User: How does this starting antibody Fv sit on its target, the bromodomain of human Bromodomain and WD repeat-containing protein 1?

Target: YVESNWKKQCKELVNLIFQCEDSEPFRQPVDLVEYPDYRDIIDTPMDFGTVRETLDAGNYDSPLEFCKDIRLIFSNAKAYTPNKRSKIYSMTLRLSALFEEKMKKI

Starting design: VH: QITLKESGPTLVKPTQTLTLTCTVSGFSLTDYNVHWIRQPPGKALEWLGVISKRDVKYYNAAFMSRLTITKDNSKNQVVLTMNNMDPVDTATYYCARQELSGMYLGYWGQGTLVTVSS VL: DIQMTQSPSSLSASVGDRVTITCKASQDISNDVAWYQQKPGKAPKLLIYDASKRFTGVPDRFSGSGYGTDFTFTISSLQPEDIATYFCQQYYDVSLTFGQGTKLEIK

Advisor: Every structure and binding outcome here comes from computation rather than experiment. Numbering is sequential along each chain.

The Fv sits mainly on a target loop. VH Asn33 and Lys53 engage target Asp31, while VH Ser52 and Arg54 engage target Glu34. Between them, target Val33 rests against VH Val50, Ser52 and Met103 and VL Val94. Elsewhere, VL Tyr92 lies against target Arg39, and VL Lys53 pairs with target Glu53.

User: I only have budget for improvements. Does VH Val56 to Ser with VL Tyr92 to Asp qualify?

Advisor: It doesn't; predicted binding goes down. VH Val56 in CDR-H2 only grazes target Val33 and Glu34, while VL Tyr92 in CDR-L3 rests on target Arg39. Losing that aromatic surface may cost more than an acidic partner for arginine repays, but this design has no reliable pose, and neither change is isolated. The starting design remains the current lead.

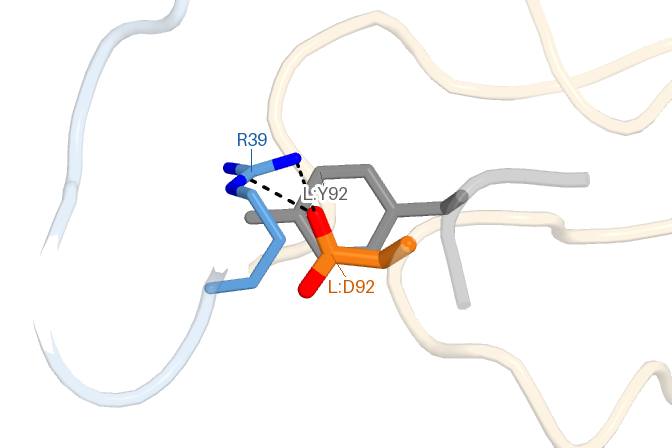
VL Tyr92 to Asp beside target Arg39, with the old side chain gray, the new one orange and the target blue. Each close-up shows one of several predicted models, with close polar atoms joined by dashes; some don't hold up in repeat predictions, and the text doesn't count them.

User: Statement: VH Val56 to Ile with VH Leu100 to Asn would impair recognition. True?

Advisor: Not true; predicted recognition stays steady. The larger isoleucine reaches target Glu34, and the asparagine in CDR-H3 keeps leucine's contact with target Gln28 while adding a hydrogen bond. Neighbouring residues gain packing, but VH Ser52 loses its hydrogen bond to target Glu34, so the effects may cancel. Neither change is kept.

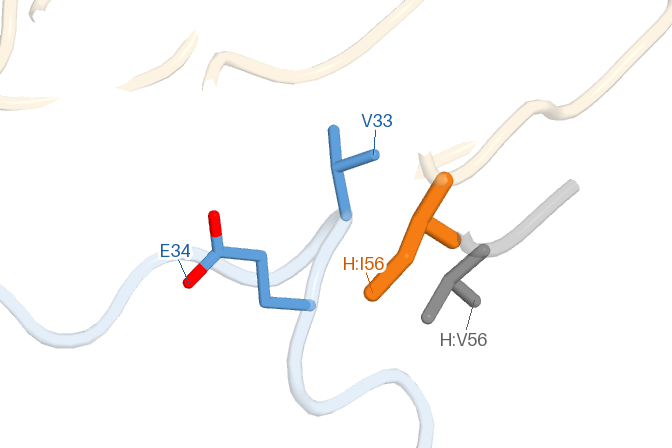
VH Val56 to Ile beside target Val33 and Glu34.

User: Can you tell me whether VH Gln98 to Asn improves or worsens binding?

Advisor: Neither; it looks neutral in the prediction. This CDR-H3 glutamine only brushes target Asp31 and Val33, and the shorter asparagine makes no consistent contact, so there is probably little direct interaction to lose. The current lead stands.

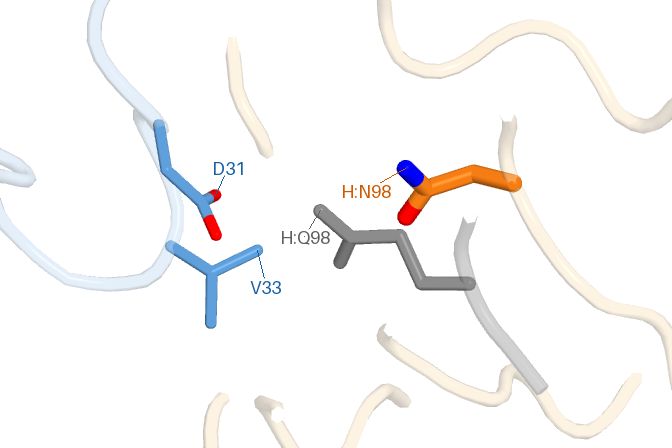
VH Gln98 to Asn with target Asp31 and Val33.

User: How would you characterise the impact of VH Lys53 to Arg with VH Arg54 to Tyr on the bound state?

Advisor: Its modelled stability is about the same. These CDR-H2 positions originally form salt bridges with target Asp31 and Glu34, respectively. Now VH Arg53 takes over the bridge to Glu34 and the tyrosine leans on that glutamate, while VH Ser52 loses its hydrogen bond. The loop seems to tolerate trading partners. Neither change carries forward.

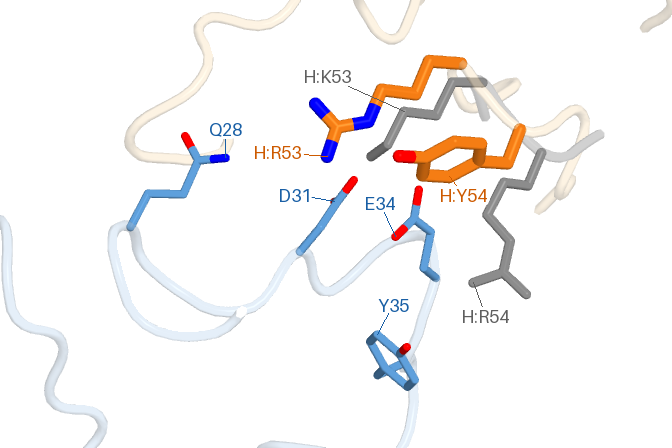
VH Lys53 to Arg and Arg54 to Tyr with target Gln28, Asp31, Glu34 and Tyr35.

User: Is binding impaired by VH Gln98 to Ala with VL Ser95 to Asn?

Advisor: Yes, predicted binding is impaired. The glutamine hardly reaches the target, and VL Ser95 in CDR-L3 has no lasting contact. With no dependable new pose, the contacts don't explain the drop. The pair is discarded.

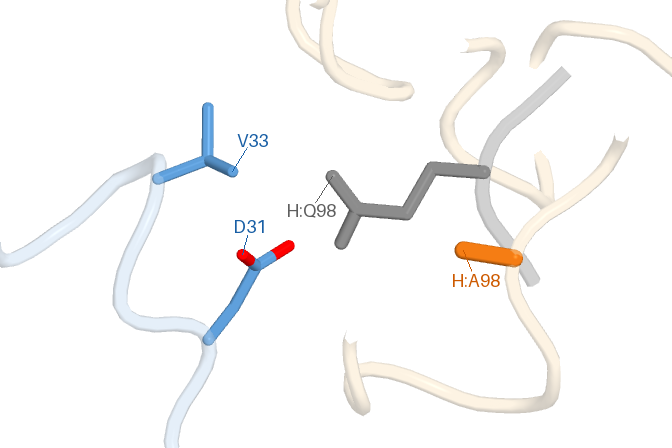
VH Gln98 to Ala with target Asp31 and Val33.

User: Tell me whether VH Arg54 to Asn with VL Ser30 to Lys leaves binding better or worse than the current lead.

Advisor: Better, as predicted. VH Asn54 replaces the salt bridge to target Glu34 with a hydrogen bond and stays packed against it. In CDR-L1, where serine has no regular partner, the longer, positive lysine forms a salt bridge with target Asp43. Adding an anchor while still holding Glu34 plausibly helps, though the credit can't be divided. This design becomes the current lead.

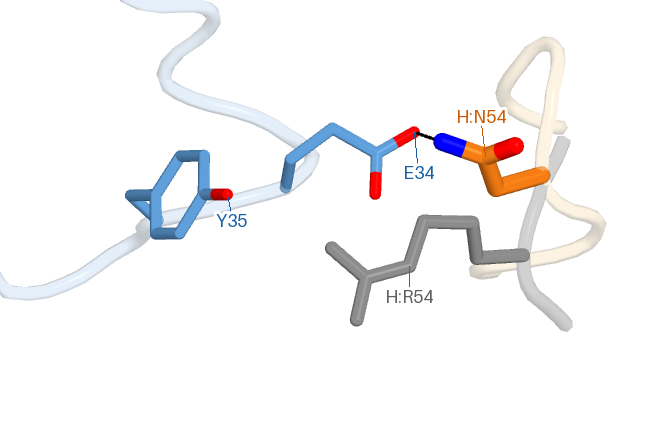
VH Arg54 to Asn beside target Glu34 and Tyr35.

User: Does VH Val50 to Met with VH Gln98 to His qualify for my budget?

Advisor: It doesn't; predicted binding falls sharply. VH Val50 in CDR-H2 sits directly against target Val33, which VH Gln98 also skims. Bulkier side chains may crowd that spot, but no trustworthy pose emerges to confirm it. The current lead is retained.

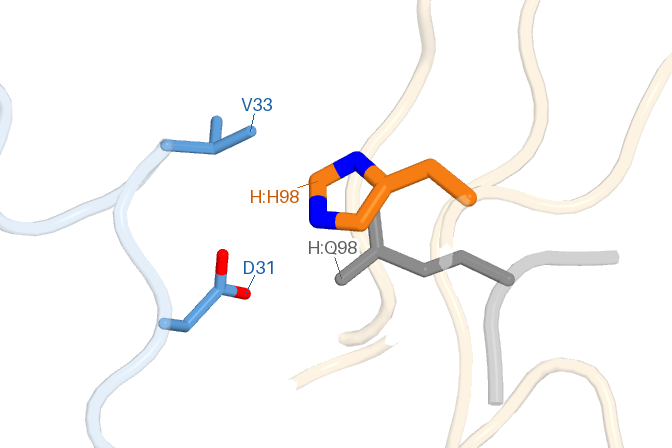
VH Gln98 to His with target Asp31 and Val33.

User: Statement: VH Gln98 to Phe would impair recognition. True?

Advisor: True, recognition is expected to suffer. Phenylalanine loses glutamine's faint contacts, and the salt bridges from VH Lys53 to target Asp31 and VL Lys30 to target Asp43 disappear. VH Ser101 gains contact with target Gly49, but VH Glu99 ends up near the like-charged target Glu53. The ring may shift the whole docking arrangement, and glutamine stays.

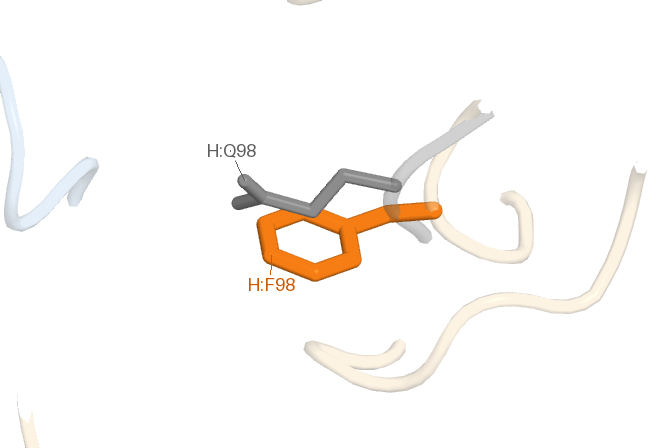
VH Gln98 to Phe, with the old binder overlaid on the new pose and no target residue close enough to draw.

User: Does VL Asp93 to Trp with VL Val94 to Tyr improve or worsen binding?

Advisor: Neither; the computed effect is neutral. In CDR-L3, the tryptophan exchanges a glancing contact with target Leu32 for one with Pro36. The tyrosine also meets target Pro36, giving up valine's contact with target Val33. VH Tyr58 and Met103 now cover Val33, perhaps compensating. The aromatic pair is not kept.

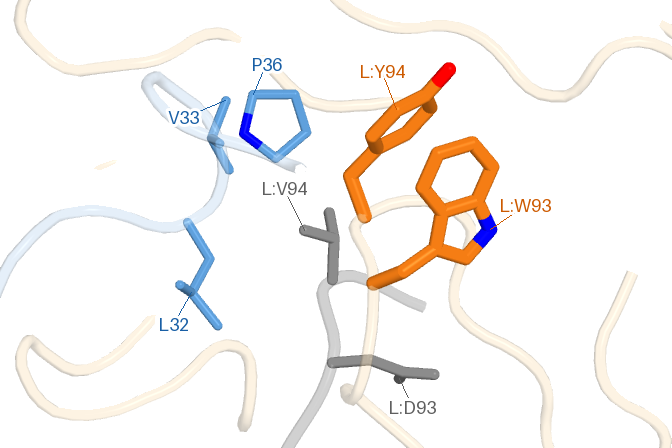
VL Asp93 to Trp and Val94 to Tyr with target Leu32, Val33 and Pro36.

User: How would you characterise the bound state after VH Asn33 to Val with VH Ser52 to Val?

Advisor: It is predicted to be greatly destabilised. VH Asn33 in CDR-H1 hydrogen-bonds to target Asp31, and VH Ser52 in CDR-H2 to target Glu34. Valine's side chain can make neither bond, which likely leaves those carboxylates poorly partnered. The new pose is uncertain, and either change could dominate. Both are dropped.

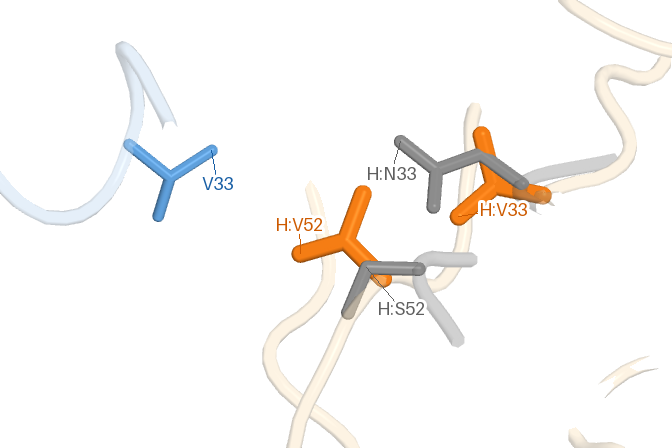
VH Asn33 to Val and Ser52 to Val near target Val33, with the old binder overlaid on the new pose.

User: Is binding impaired by VH Leu100 to Ser with VL Asp32 to Ser?

Advisor: Yes, severely, according to the prediction. In the current lead, VH Leu100 rests on target Gln28, and VL Asp32 in CDR-L1 forms a salt bridge with target Arg39. Serine supplies neither the bulk nor the charge, a plausible cause, although no convincing pose is available. The current lead stands.

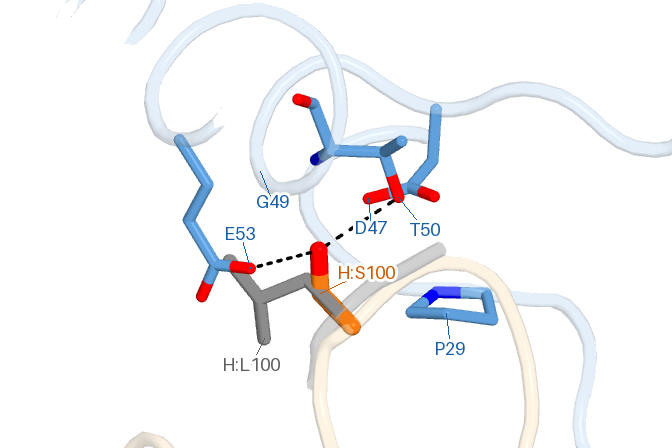
VH Leu100 to Ser near target Pro29, Asp47, Gly49, Thr50 and Glu53, with the old binder overlaid on the new pose.

User: Tell me whether VH Met103 to Gln leaves binding better or worse.

Advisor: Slightly better in the model. This CDR-H3 methionine lies against target Leu32, whereas glutamine only skims Leu32 and Val33. Meanwhile, VH Ser52 gains packing against target Glu34. A polar side chain may suit the edge of this acidic loop, but the contacts offer no clear explanation. The change joins the current lead.

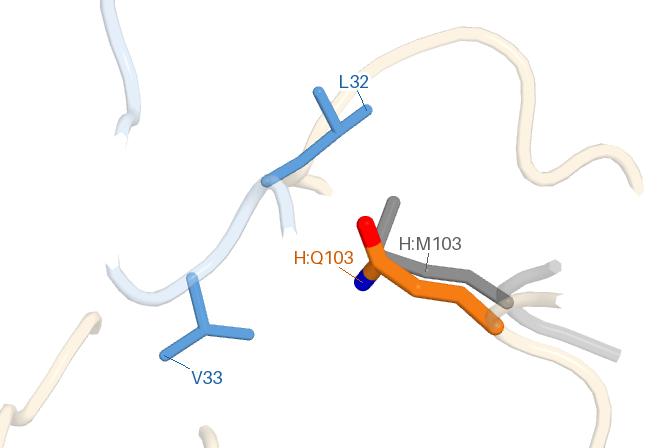
VH Met103 to Gln beside target Leu32 and Val33.

User: Does VH Asp55 to Gly with VH Tyr104 to Phe earn a place in my budget?

Advisor: It does; predicted binding goes up. Neither position, in CDR-H2 and CDR-H3 respectively, holds a target contact before or after, so the effect is presumably indirect. Glycine removes a negative charge from a loop facing acidic residues and allows more backbone shapes, while phenylalanine removes a hydroxyl and might alter internal packing. Both carry forward.

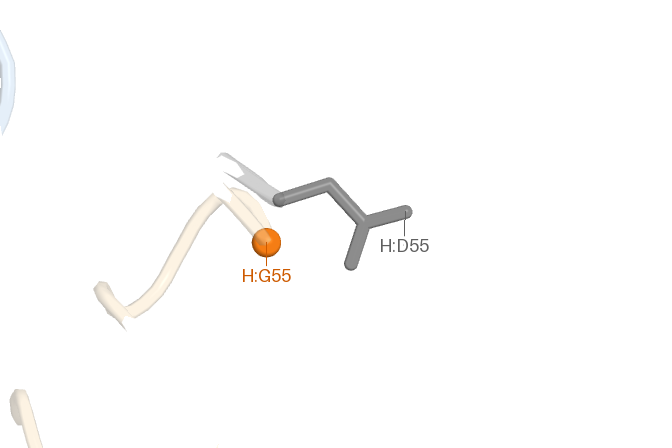
VH Asp55 to Gly, with no target residue close enough to draw.

User: Statement: VL Val94 to Ile with VL Leu96 to Phe would impair recognition. True?

Advisor: True, though the predicted loss is slight. VL Val94 touches target Leu32 and Val33, but isoleucine keeps only Val33. VL position 96 has no stable contact either way. VH Gln98 and Gln103 gain hydrogen bonds, yet VL Lys30 loses its bridge to target Asp43 and VL Tyr92 its backbone hydrogen bond to target Arg39. Extra bulk in CDR-L3 may nudge VL out of place. Neither change is kept.

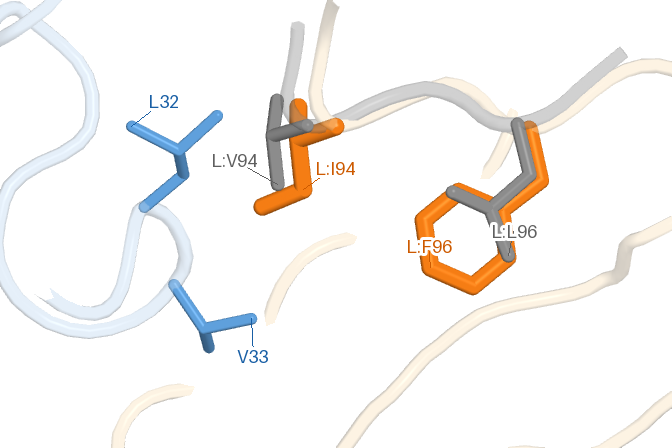
VL Val94 to Ile and Leu96 to Phe with target Leu32 and Val33.

User: Which design is best overall?

Advisor: The one combining VH Arg54 to Asn, Asp55 to Gly, Met103 to Gln and Tyr104 to Phe with VL Ser30 to Lys. Its predicted binding is far better than the starting design's, with moderate confidence in the interface.

Final design: VH: QITLKESGPTLVKPTQTLTLTCTVSGFSLTDYNVHWIRQPPGKALEWLGVISKNGVKYYNAAFMSRLTITKDNSKNQVVLTMNNMDPVDTATYYCARQELSGQFLGYWGQGTLVTVSS VL: DIQMTQSPSSLSASVGDRVTITCKASQDIKNDVAWYQQKPGKAPKLLIYDASKRFTGVPDRFSGSGYGTDFTFTISSLQPEDIATYFCQQYYDVSLTFGQGTKLEIK

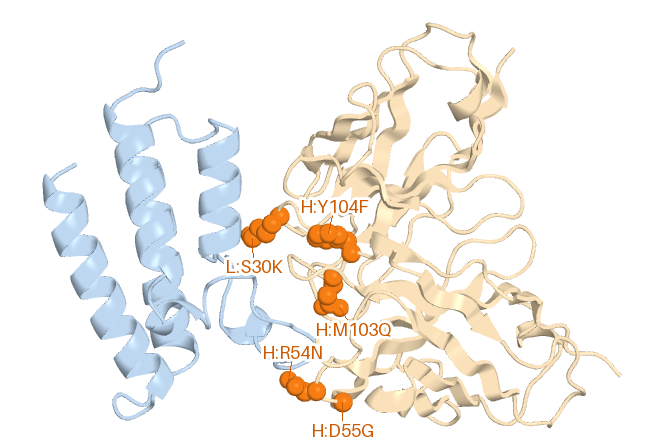
The final complex, with the target pale blue, the binder pale orange and side chains that differ from the start as orange spheres.

User: What does this target want from a binder?

Advisor: The predictions favor compact nonpolar contacts flanked by polar partners. VH Val50 and VL Val94 meet target Val33. Around them, VH Asn33 and Lys53 hold target Asp31, and VH Ser52 and Asn54 hydrogen-bond to target Glu34, where neutral donors appear sufficient. VH Tyr58 covers target Pro36.

Farther out, they favor complementary charges: VL Lys30 for target Asp43, VL Lys53 for target Glu53, and VL Asp32 for target Arg39, which VL Tyr92 also packs against and hydrogen-bonds to. VL Asp50 remains near target Glu53, a possible repulsion left untested.

They argue against a bulky ring at VH position 98 and, on the evidence of paired changes, against making the hydrogen-bond donors hydrophobic or stripping target Arg39 of its partners. Enlarging CDR-L3 side chains brings no predicted gain, so the favored binder keeps a close fit around target Val33 and gives the surrounding charges suitable partners.